The surface the binder covers is rich in positive charge: arginines and lysines project from helices and loops, with a tryptophan, a threonine and a serine among them. It belongs to an RNA-binding S4 domain-containing protein from Pseudomonadota.

Target sequence: MVRLDKWLWAARFFKTRSAAQQAIEGGKVKLNGERTKPARDLKPGDTLVIHIGDHEWVIVVARLSDRRGPASVARTLYEEDPASHARRQEQVANRRLMSEPAAGRHGRPTKRERRLLERWRRSG

Starting minibinder, 75 residues: MPYLSPEEERLFRAVAREAVRRAEAMGVSPEEAARLYLIWAALAYDDPEEVLDNYRDDPDEFFEGFEEYLRLVRQ

Folding the sequences together gives this model.
Amino acid sequence: MVRLDKWLWAARFFKTRSAAQQAIEGGKVKLNGERTKPARDLKPGDTLVIHIGDHEWVIVVARLSDRRGPASVARTLYEEDPASHARRQEQVANRRLMSEPAAGRHGRPTKRERRLLERWRRSG
Amino acid sequence: MPYLSPEEERLFRAVAREAVRRAEAMGVSPEEAARLYLIWAALAYDDPEEVLDNYRDDPDEFFEGFEEYLRLVRQ
């Protein structure tokens, strides 16, 4: 069982767990169409609508995790609705003042780190 | 943001020292502990400011994350 606030942090939707809690309490996150609380336990297959700034994410929970790892691992925790993805990319293109290449900035992981990334992905 | 403020840099170093102490308690040498901490922090967070934000948010949970990483790499 993984709390919604911890999962949102683990999936990198929010930079800290407290930020995830505040967003949920502020009505920025809906679970299966309803307002919710930070302590709700998530299940694979749950649908989340997450508002961050001007952006809306519509996602389905793919895996549970209470650990925060690299962005590439975080992206495996959910599947985004294609229409949601398209709307966000259109917004980013219209407001292109910054790019977010952070995931590729530090070079490739070592063999040990790749093993850990795979174990992390599976253990979620 | 190319740097932390002097106060933030001091805290960042203090957090790293505490992480090393915890790793030493788990049987990891100080040199290896420092290396593993920096690797883990870079895996979990994008930059030093985010590291500090998460430490301040919940220090016990922050170090638990590092300790779990140590348990994984030592298998």

Every structure and change in binding here is computed, not measured. Each step is compared with the parent, the best design so far, and its swaps are dropped unless they improve on it.

We begin with glutamine in place of Asp57 and tryptophan in place of Glu61. Asp57, on the binder's third helix, hydrogen-bonds to target Ser18 and the backbone of Arg17 and Ser18. Glu61, on the fourth, forms salt bridges with target Lys6 and Arg17. For this pair, predicted binding is far lower, and no reliable complex emerges. Losing negative charge beside a basic surface is a likely cause, though the swaps cannot be judged separately.

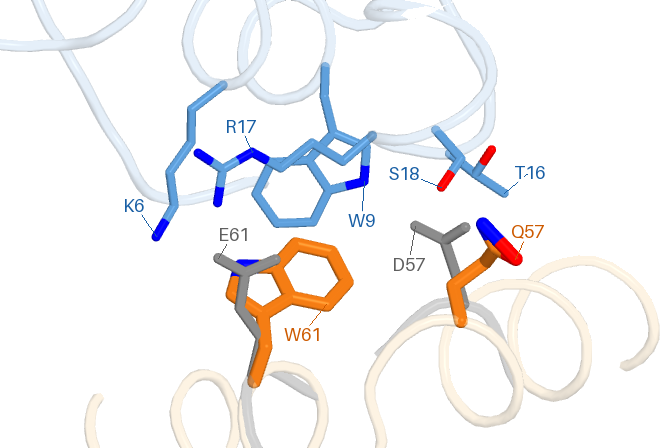
Glutamine and tryptophan in place of Asp57 and Glu61, overlaid on the parent's pose near target Lys6, Arg17 and Ser18, with old side chains gray, new ones orange and target residues blue. Only one of the repeated predictions is pictured each time, with dashes for its possible hydrogen bonds; only those that persist from model to model count as bonds in the text.

Next come glutamine in place of Ala44, on the second helix, and isoleucine in place of Glu50, on the third. The Ala44 backbone hydrogen-bonds to target Arg12 and Arg68, and Glu50 pairs with that same Arg68. With these swaps, the binder is predicted to hold the target far less firmly, and cannot be placed with confidence. Crowding at 44 or the lost charge at 50 could be responsible.

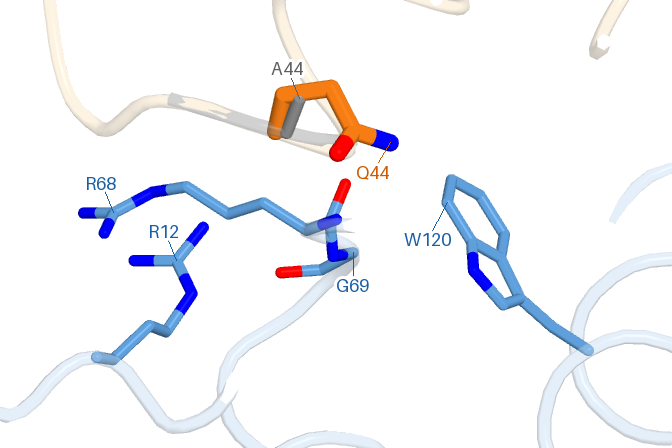
Glutamine in place of Ala44, on the parent's pose near target Arg12 and Arg68.

Now take arginine in place of Ile39, a second-helix residue without lasting target contact, and asparagine in place of Asp57, which sits against target Thr16 and Ser18. In this variant, predicted recognition of the target is poorer. Arg39 only grazes target Glu113. Asn57 still meets Thr16 and bonds to Ser18, but loses the backbone hydrogen bonds. A carboxylate may suit the start of this target helix better, since backbone NH groups are typically exposed at such places.

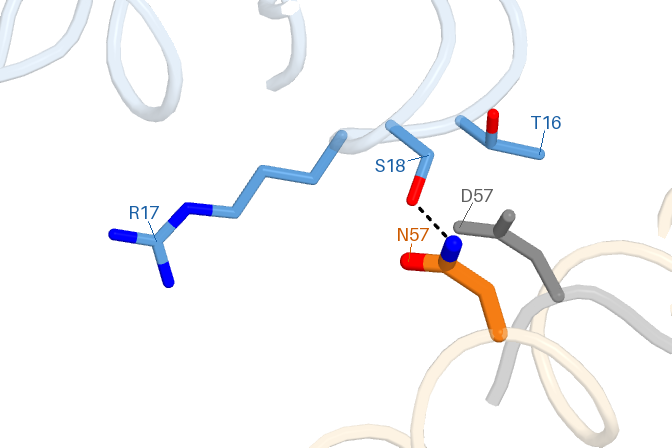
Asparagine in place of Asp57, beside target Thr16, Arg17 and Ser18.

Arginine in place of Ile39 returns, with methionine in place of Asn54. From the third helix, Asn54 hydrogen-bonds to target Trp9 and the Lys15 backbone, and rests against Thr16. For this combination, computed binding is far lower, with no dependable pose. Methionine cannot reproduce the amide's hydrogen bonds, which may explain the loss.

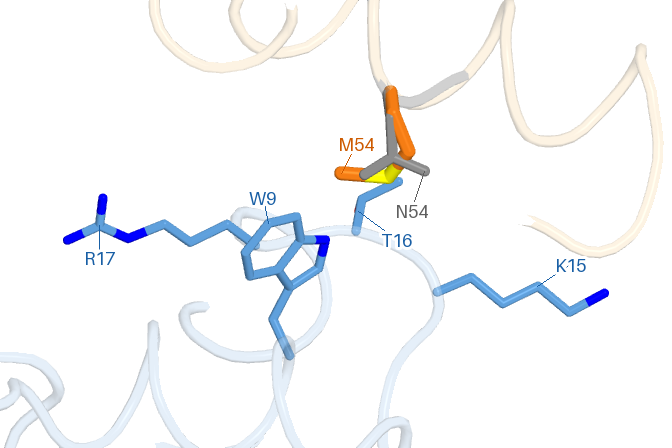
Methionine in place of Asn54, on the parent's pose near target Trp9 and Lys15.

Consider tyrosine in place of Asp53, which only brushes target Thr16, and alanine in place of Asn54, the partner of target Trp9. With both, the binder is expected to hold far less firmly, and its position is uncertain. Removing the amide may be the cause, although the bulky tyrosine could contribute.

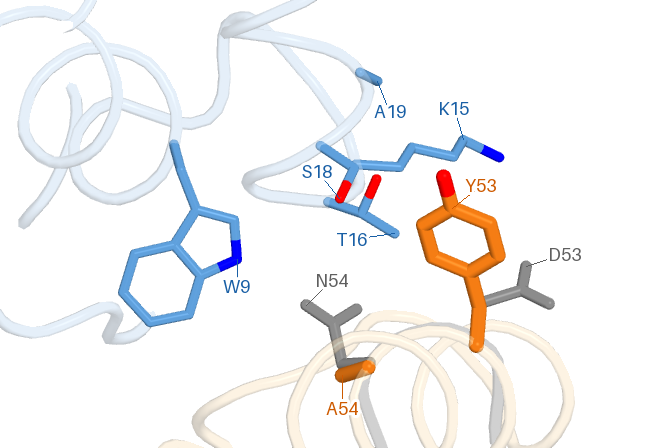
Tyrosine and alanine in place of Asp53 and Asn54, on the parent's pose near target Trp9 and Thr16.

The next step puts phenylalanine in place of Tyr45, a loop residue lying against target Arg68, and arginine in place of Leu72, on the fourth helix and without steady contact. In this variant, predicted recognition is better, and it becomes the parent. The binder shifts, Phe45 stays against Arg68, and Arg72 reaches target Arg67 despite their like charges. The added packing or the removed hydroxyl may help, but neither swap can claim the gain alone.

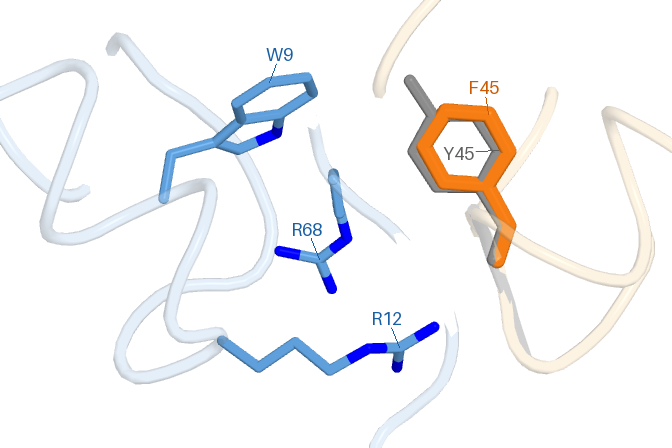
Phenylalanine in place of Tyr45 near target Arg12 and Arg68, with the old binder overlaid on the new pose.

Now glutamate goes in place of Asp57, the partner of target Ser18, and aspartate in place of Glu68, a fourth-helix residue touching target Arg67 and close to target Asp66. For this pair, predicted binding is far lower. In a shifted pose, Glu57 bonds to the target backbone but loses Thr16 and the Ser18 side-chain bond, while Asp68 hardly reaches Arg67. Both charges are preserved, so length probably matters.

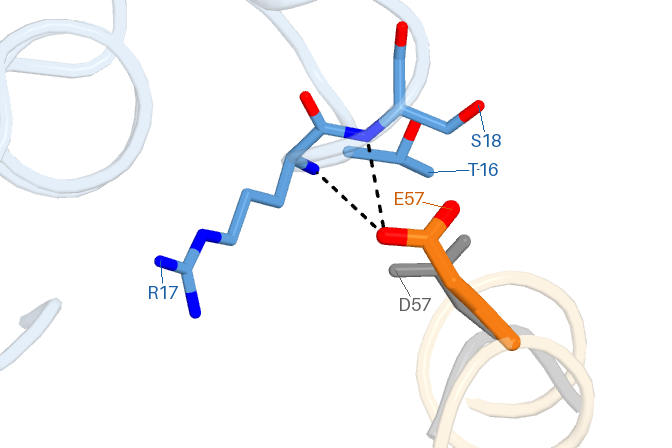
Glutamate in place of Asp57 near target Thr16, Arg17 and Ser18, both shown in the new pose.

Aspartate in place of Glu68 is then tried alone, again changing the neighbor of target Asp66 and Arg67. With this swap, the modelled binder holds the target more firmly and becomes the parent. Asp68 forms a salt bridge with Arg67, and the shorter side chain appears to escape repulsion from Asp66. This points to Glu57 as the trouble in the previous step.

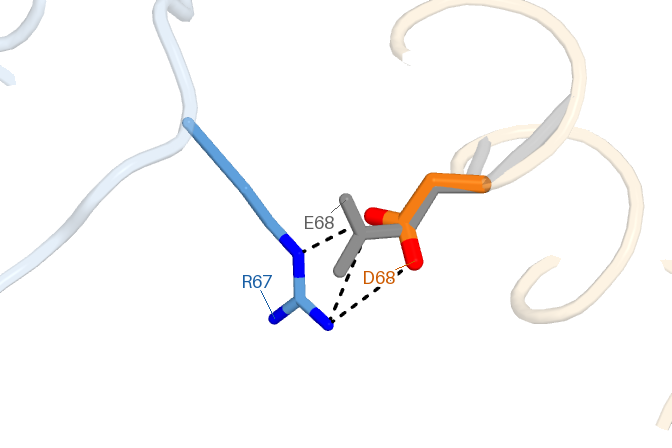
Aspartate in place of Glu68 beside target Arg67, both shown in the new pose.

Back in the loop, aspartate goes in place of Phe45, whose ring lies against target Arg68. In this variant, predicted recognition is far poorer, and no convincing complex forms. An acid might seem a natural partner for arginine, but this spot apparently prefers an aromatic face.

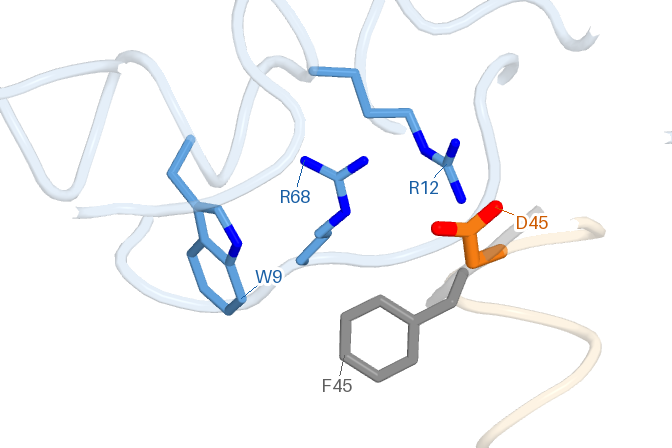
Aspartate in place of Phe45, on the parent's pose near target Trp9, Arg12 and Arg68.

Leucine in place of Ala42 enlarges a second-helix residue that has no regular target contact. For this swap, computed binding is about steady, and the parent stays. Although the pose shifts, leucine finds no lasting partner either, which probably explains the indifference.

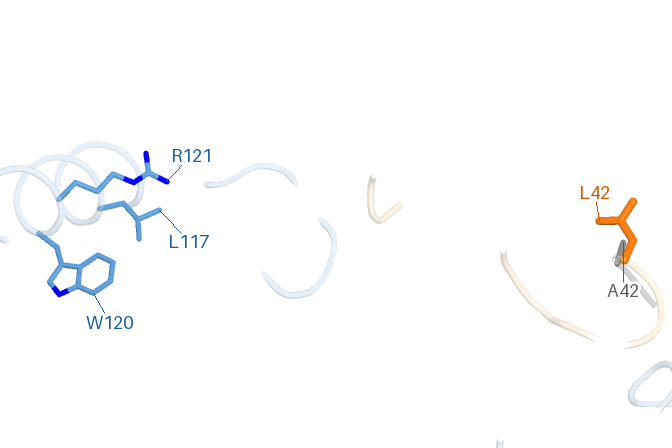
Leucine in place of Ala42, with target Leu117, Trp120 and Arg121.

Next are isoleucine in place of Phe12, on the first helix and out of steady contact, and glutamate in place of Asp57, against target Thr16 and Ser18. With these, the binder is predicted to hold far less firmly. Ile12 remains unengaged. Glu57 finds hydrogen bonds to Thr16 and the nearby backbone, but the binder moves, losing the packing of Asn54 against Thr16 and the bridge from Asp68 to target Arg67. The longer acid seems to fit only at the expense of contacts elsewhere.

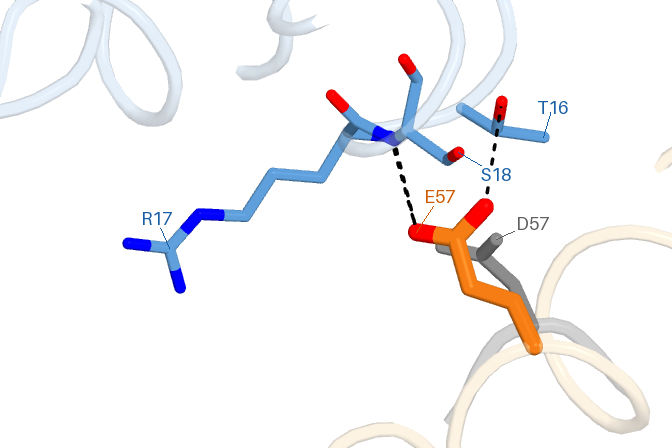
Glutamate in place of Asp57 by target Thr16 and Ser18, with the old binder overlaid on the new pose.

Isoleucine in place of Asn54 changes the residue bonded to target Trp9 and the Lys15 backbone. In this variant, modelled recognition is far poorer, with no trustworthy placement. A branched hydrocarbon can neither donate nor accept those hydrogen bonds, which is the likely reason.

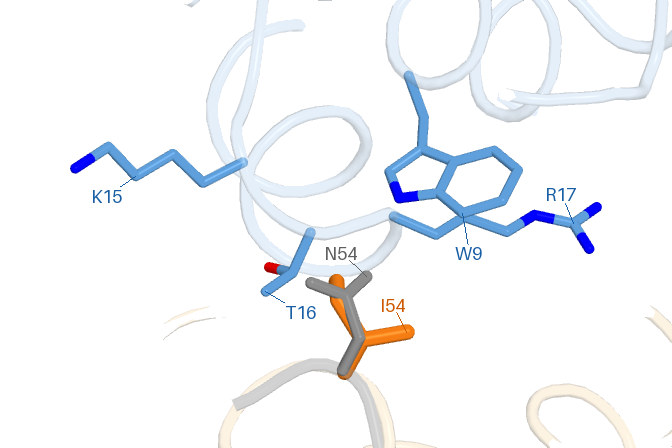
Isoleucine in place of Asn54, on the parent's pose near target Trp9 and Lys15.

Now methionine goes in place of Leu43, a second-helix residue that leans on target Pro70 and bonds through its backbone to target Arg12. For this swap, predicted binding is essentially steady, so the parent is kept. Both contacts survive, suggesting that another flexible nonpolar chain serves equally well.

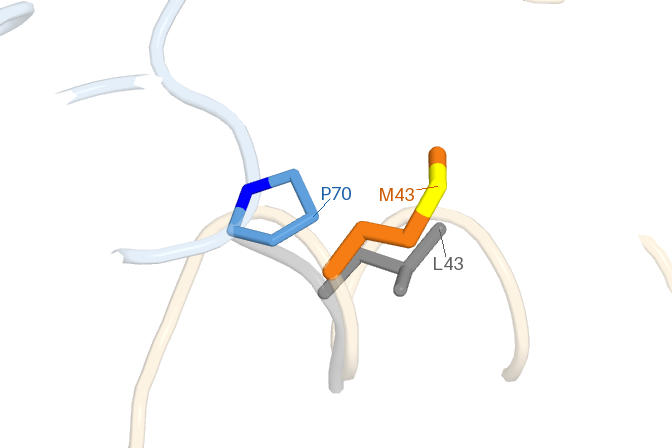
Methionine in place of Leu43, beside target Pro70.

Glutamate in place of Leu43, against target Pro70, comes with aspartate in place of Arg72, against target Arg67. With this pair, the binder is expected to hold about as firmly, and neither swap is kept. Glu43 preserves leucine's contacts, Asp72 forms a salt bridge with Arg67, and binder Asp68 gains packing there. The contacts do not explain why this brings no gain; the swaps may offset each other.

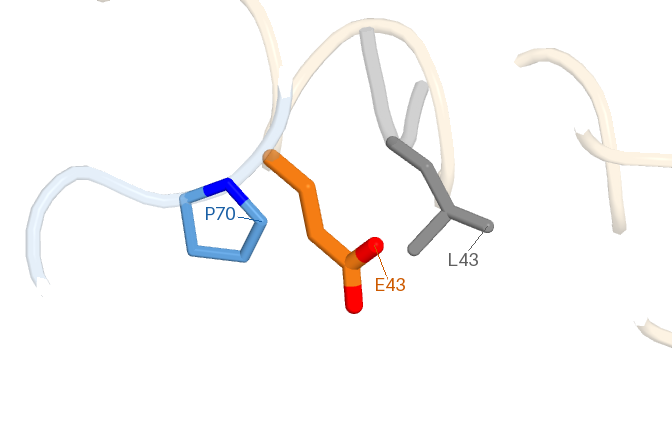
Glutamate in place of Leu43, beside target Pro70.

Take asparagine in place of Glu50, which lies along target Lys15 and pairs with target Arg68. In this variant, predicted recognition is far poorer, and the pose is unresolved. A shorter, neutral side chain presumably forfeits the salt bridge.

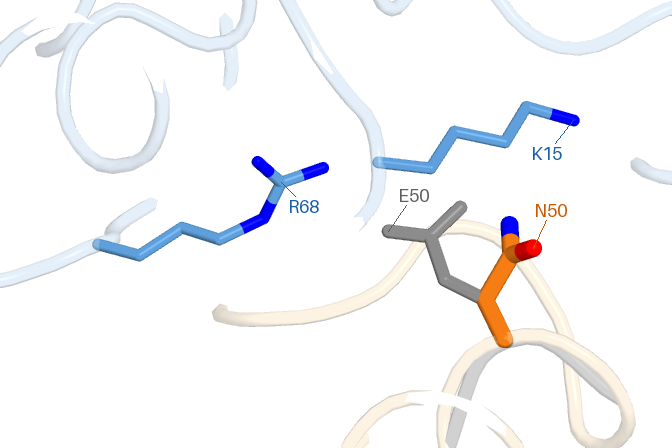
Asparagine in place of Glu50, on the parent's pose near target Lys15 and Arg68.

Aspartate in place of Glu50 offers the same target residues a shorter acid. For this swap, computed binding is far lower. Asp50 still touches Lys15 but loses the bridge to Arg68. As the binder shifts, its Ala42 meets target Trp120, while Phe45 and Asn54 lose their packing against target Arg68 and Thr16. Position 50 appears to need reach as well as charge.

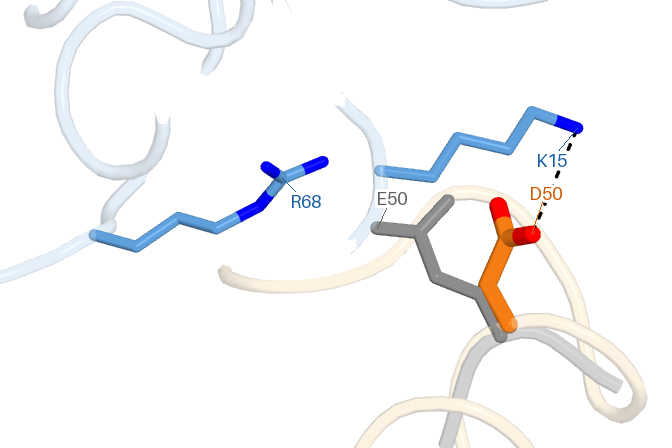
Aspartate in place of Glu50, with target Lys15 and Arg68.

Alanine in place of Asn54, the partner of target Trp9, Lys15 and Thr16, now comes alone. With it, the binder is predicted to hold far less firmly, without a credible pose. Since alanine adds no bulk, the missing amide is the simplest explanation for all the losses at this position.

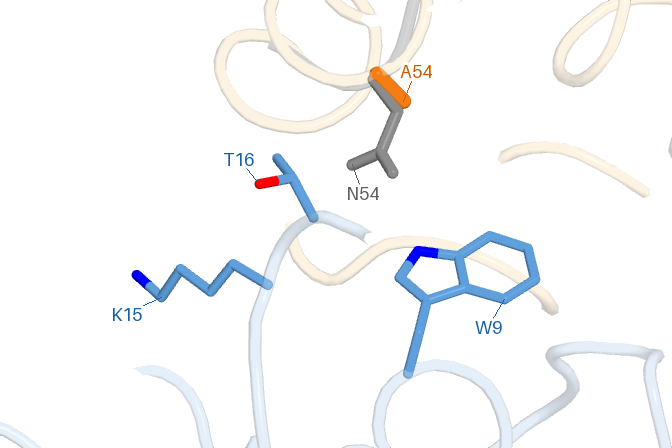
Alanine in place of Asn54, on the parent's pose near target Trp9, Lys15 and Thr16.

The best design carries phenylalanine in place of Tyr45, aspartate in place of Glu68 and arginine in place of Leu72. It is predicted to bind far better than the start, with a confidently modelled interface.

Its sequence: MPYLSPEEERLFRAVAREAVRRAEAMGVSPEEAARLYLIWAALAFDDPEEVLDNYRDDPDEFFEGFEDYLRRVRQ

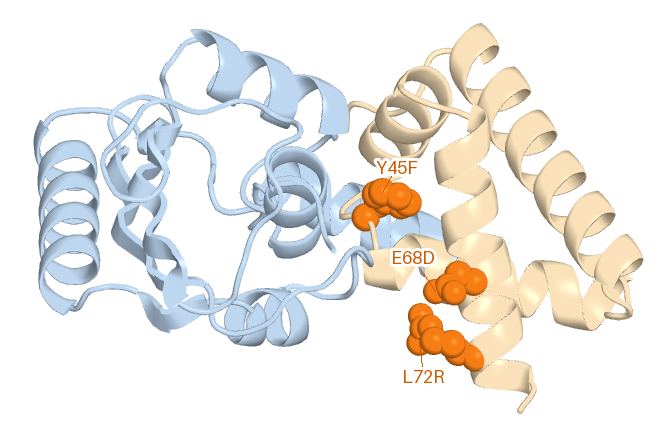
The final complex, target pale blue and binder pale orange, with side chains changed from the start as orange spheres.

Against this target, the predictions favor precisely placed polar groups on the binder's third helix: glutamate at 50 to reach target Arg68, asparagine at 54 for target Trp9 and the Lys15 backbone, and aspartate at 57 for target Thr16 and Ser18. They also favor an aromatic ring at 45 against target Arg68 and aspartate at 68 for target Arg67. The best model retains salt bridges from binder Asp46 to target Arg12 and from binder Glu61 to target Lys6 and Arg17, along with the backbone bonds of binder Ala44, though none is tested alone.

Binder positions 42, 43 and 72 appear more forgiving. The changes to avoid, by these predictions, are nonpolar residues at 54, an acid at 45, and altering the charge or length of the acids at 50 and 57.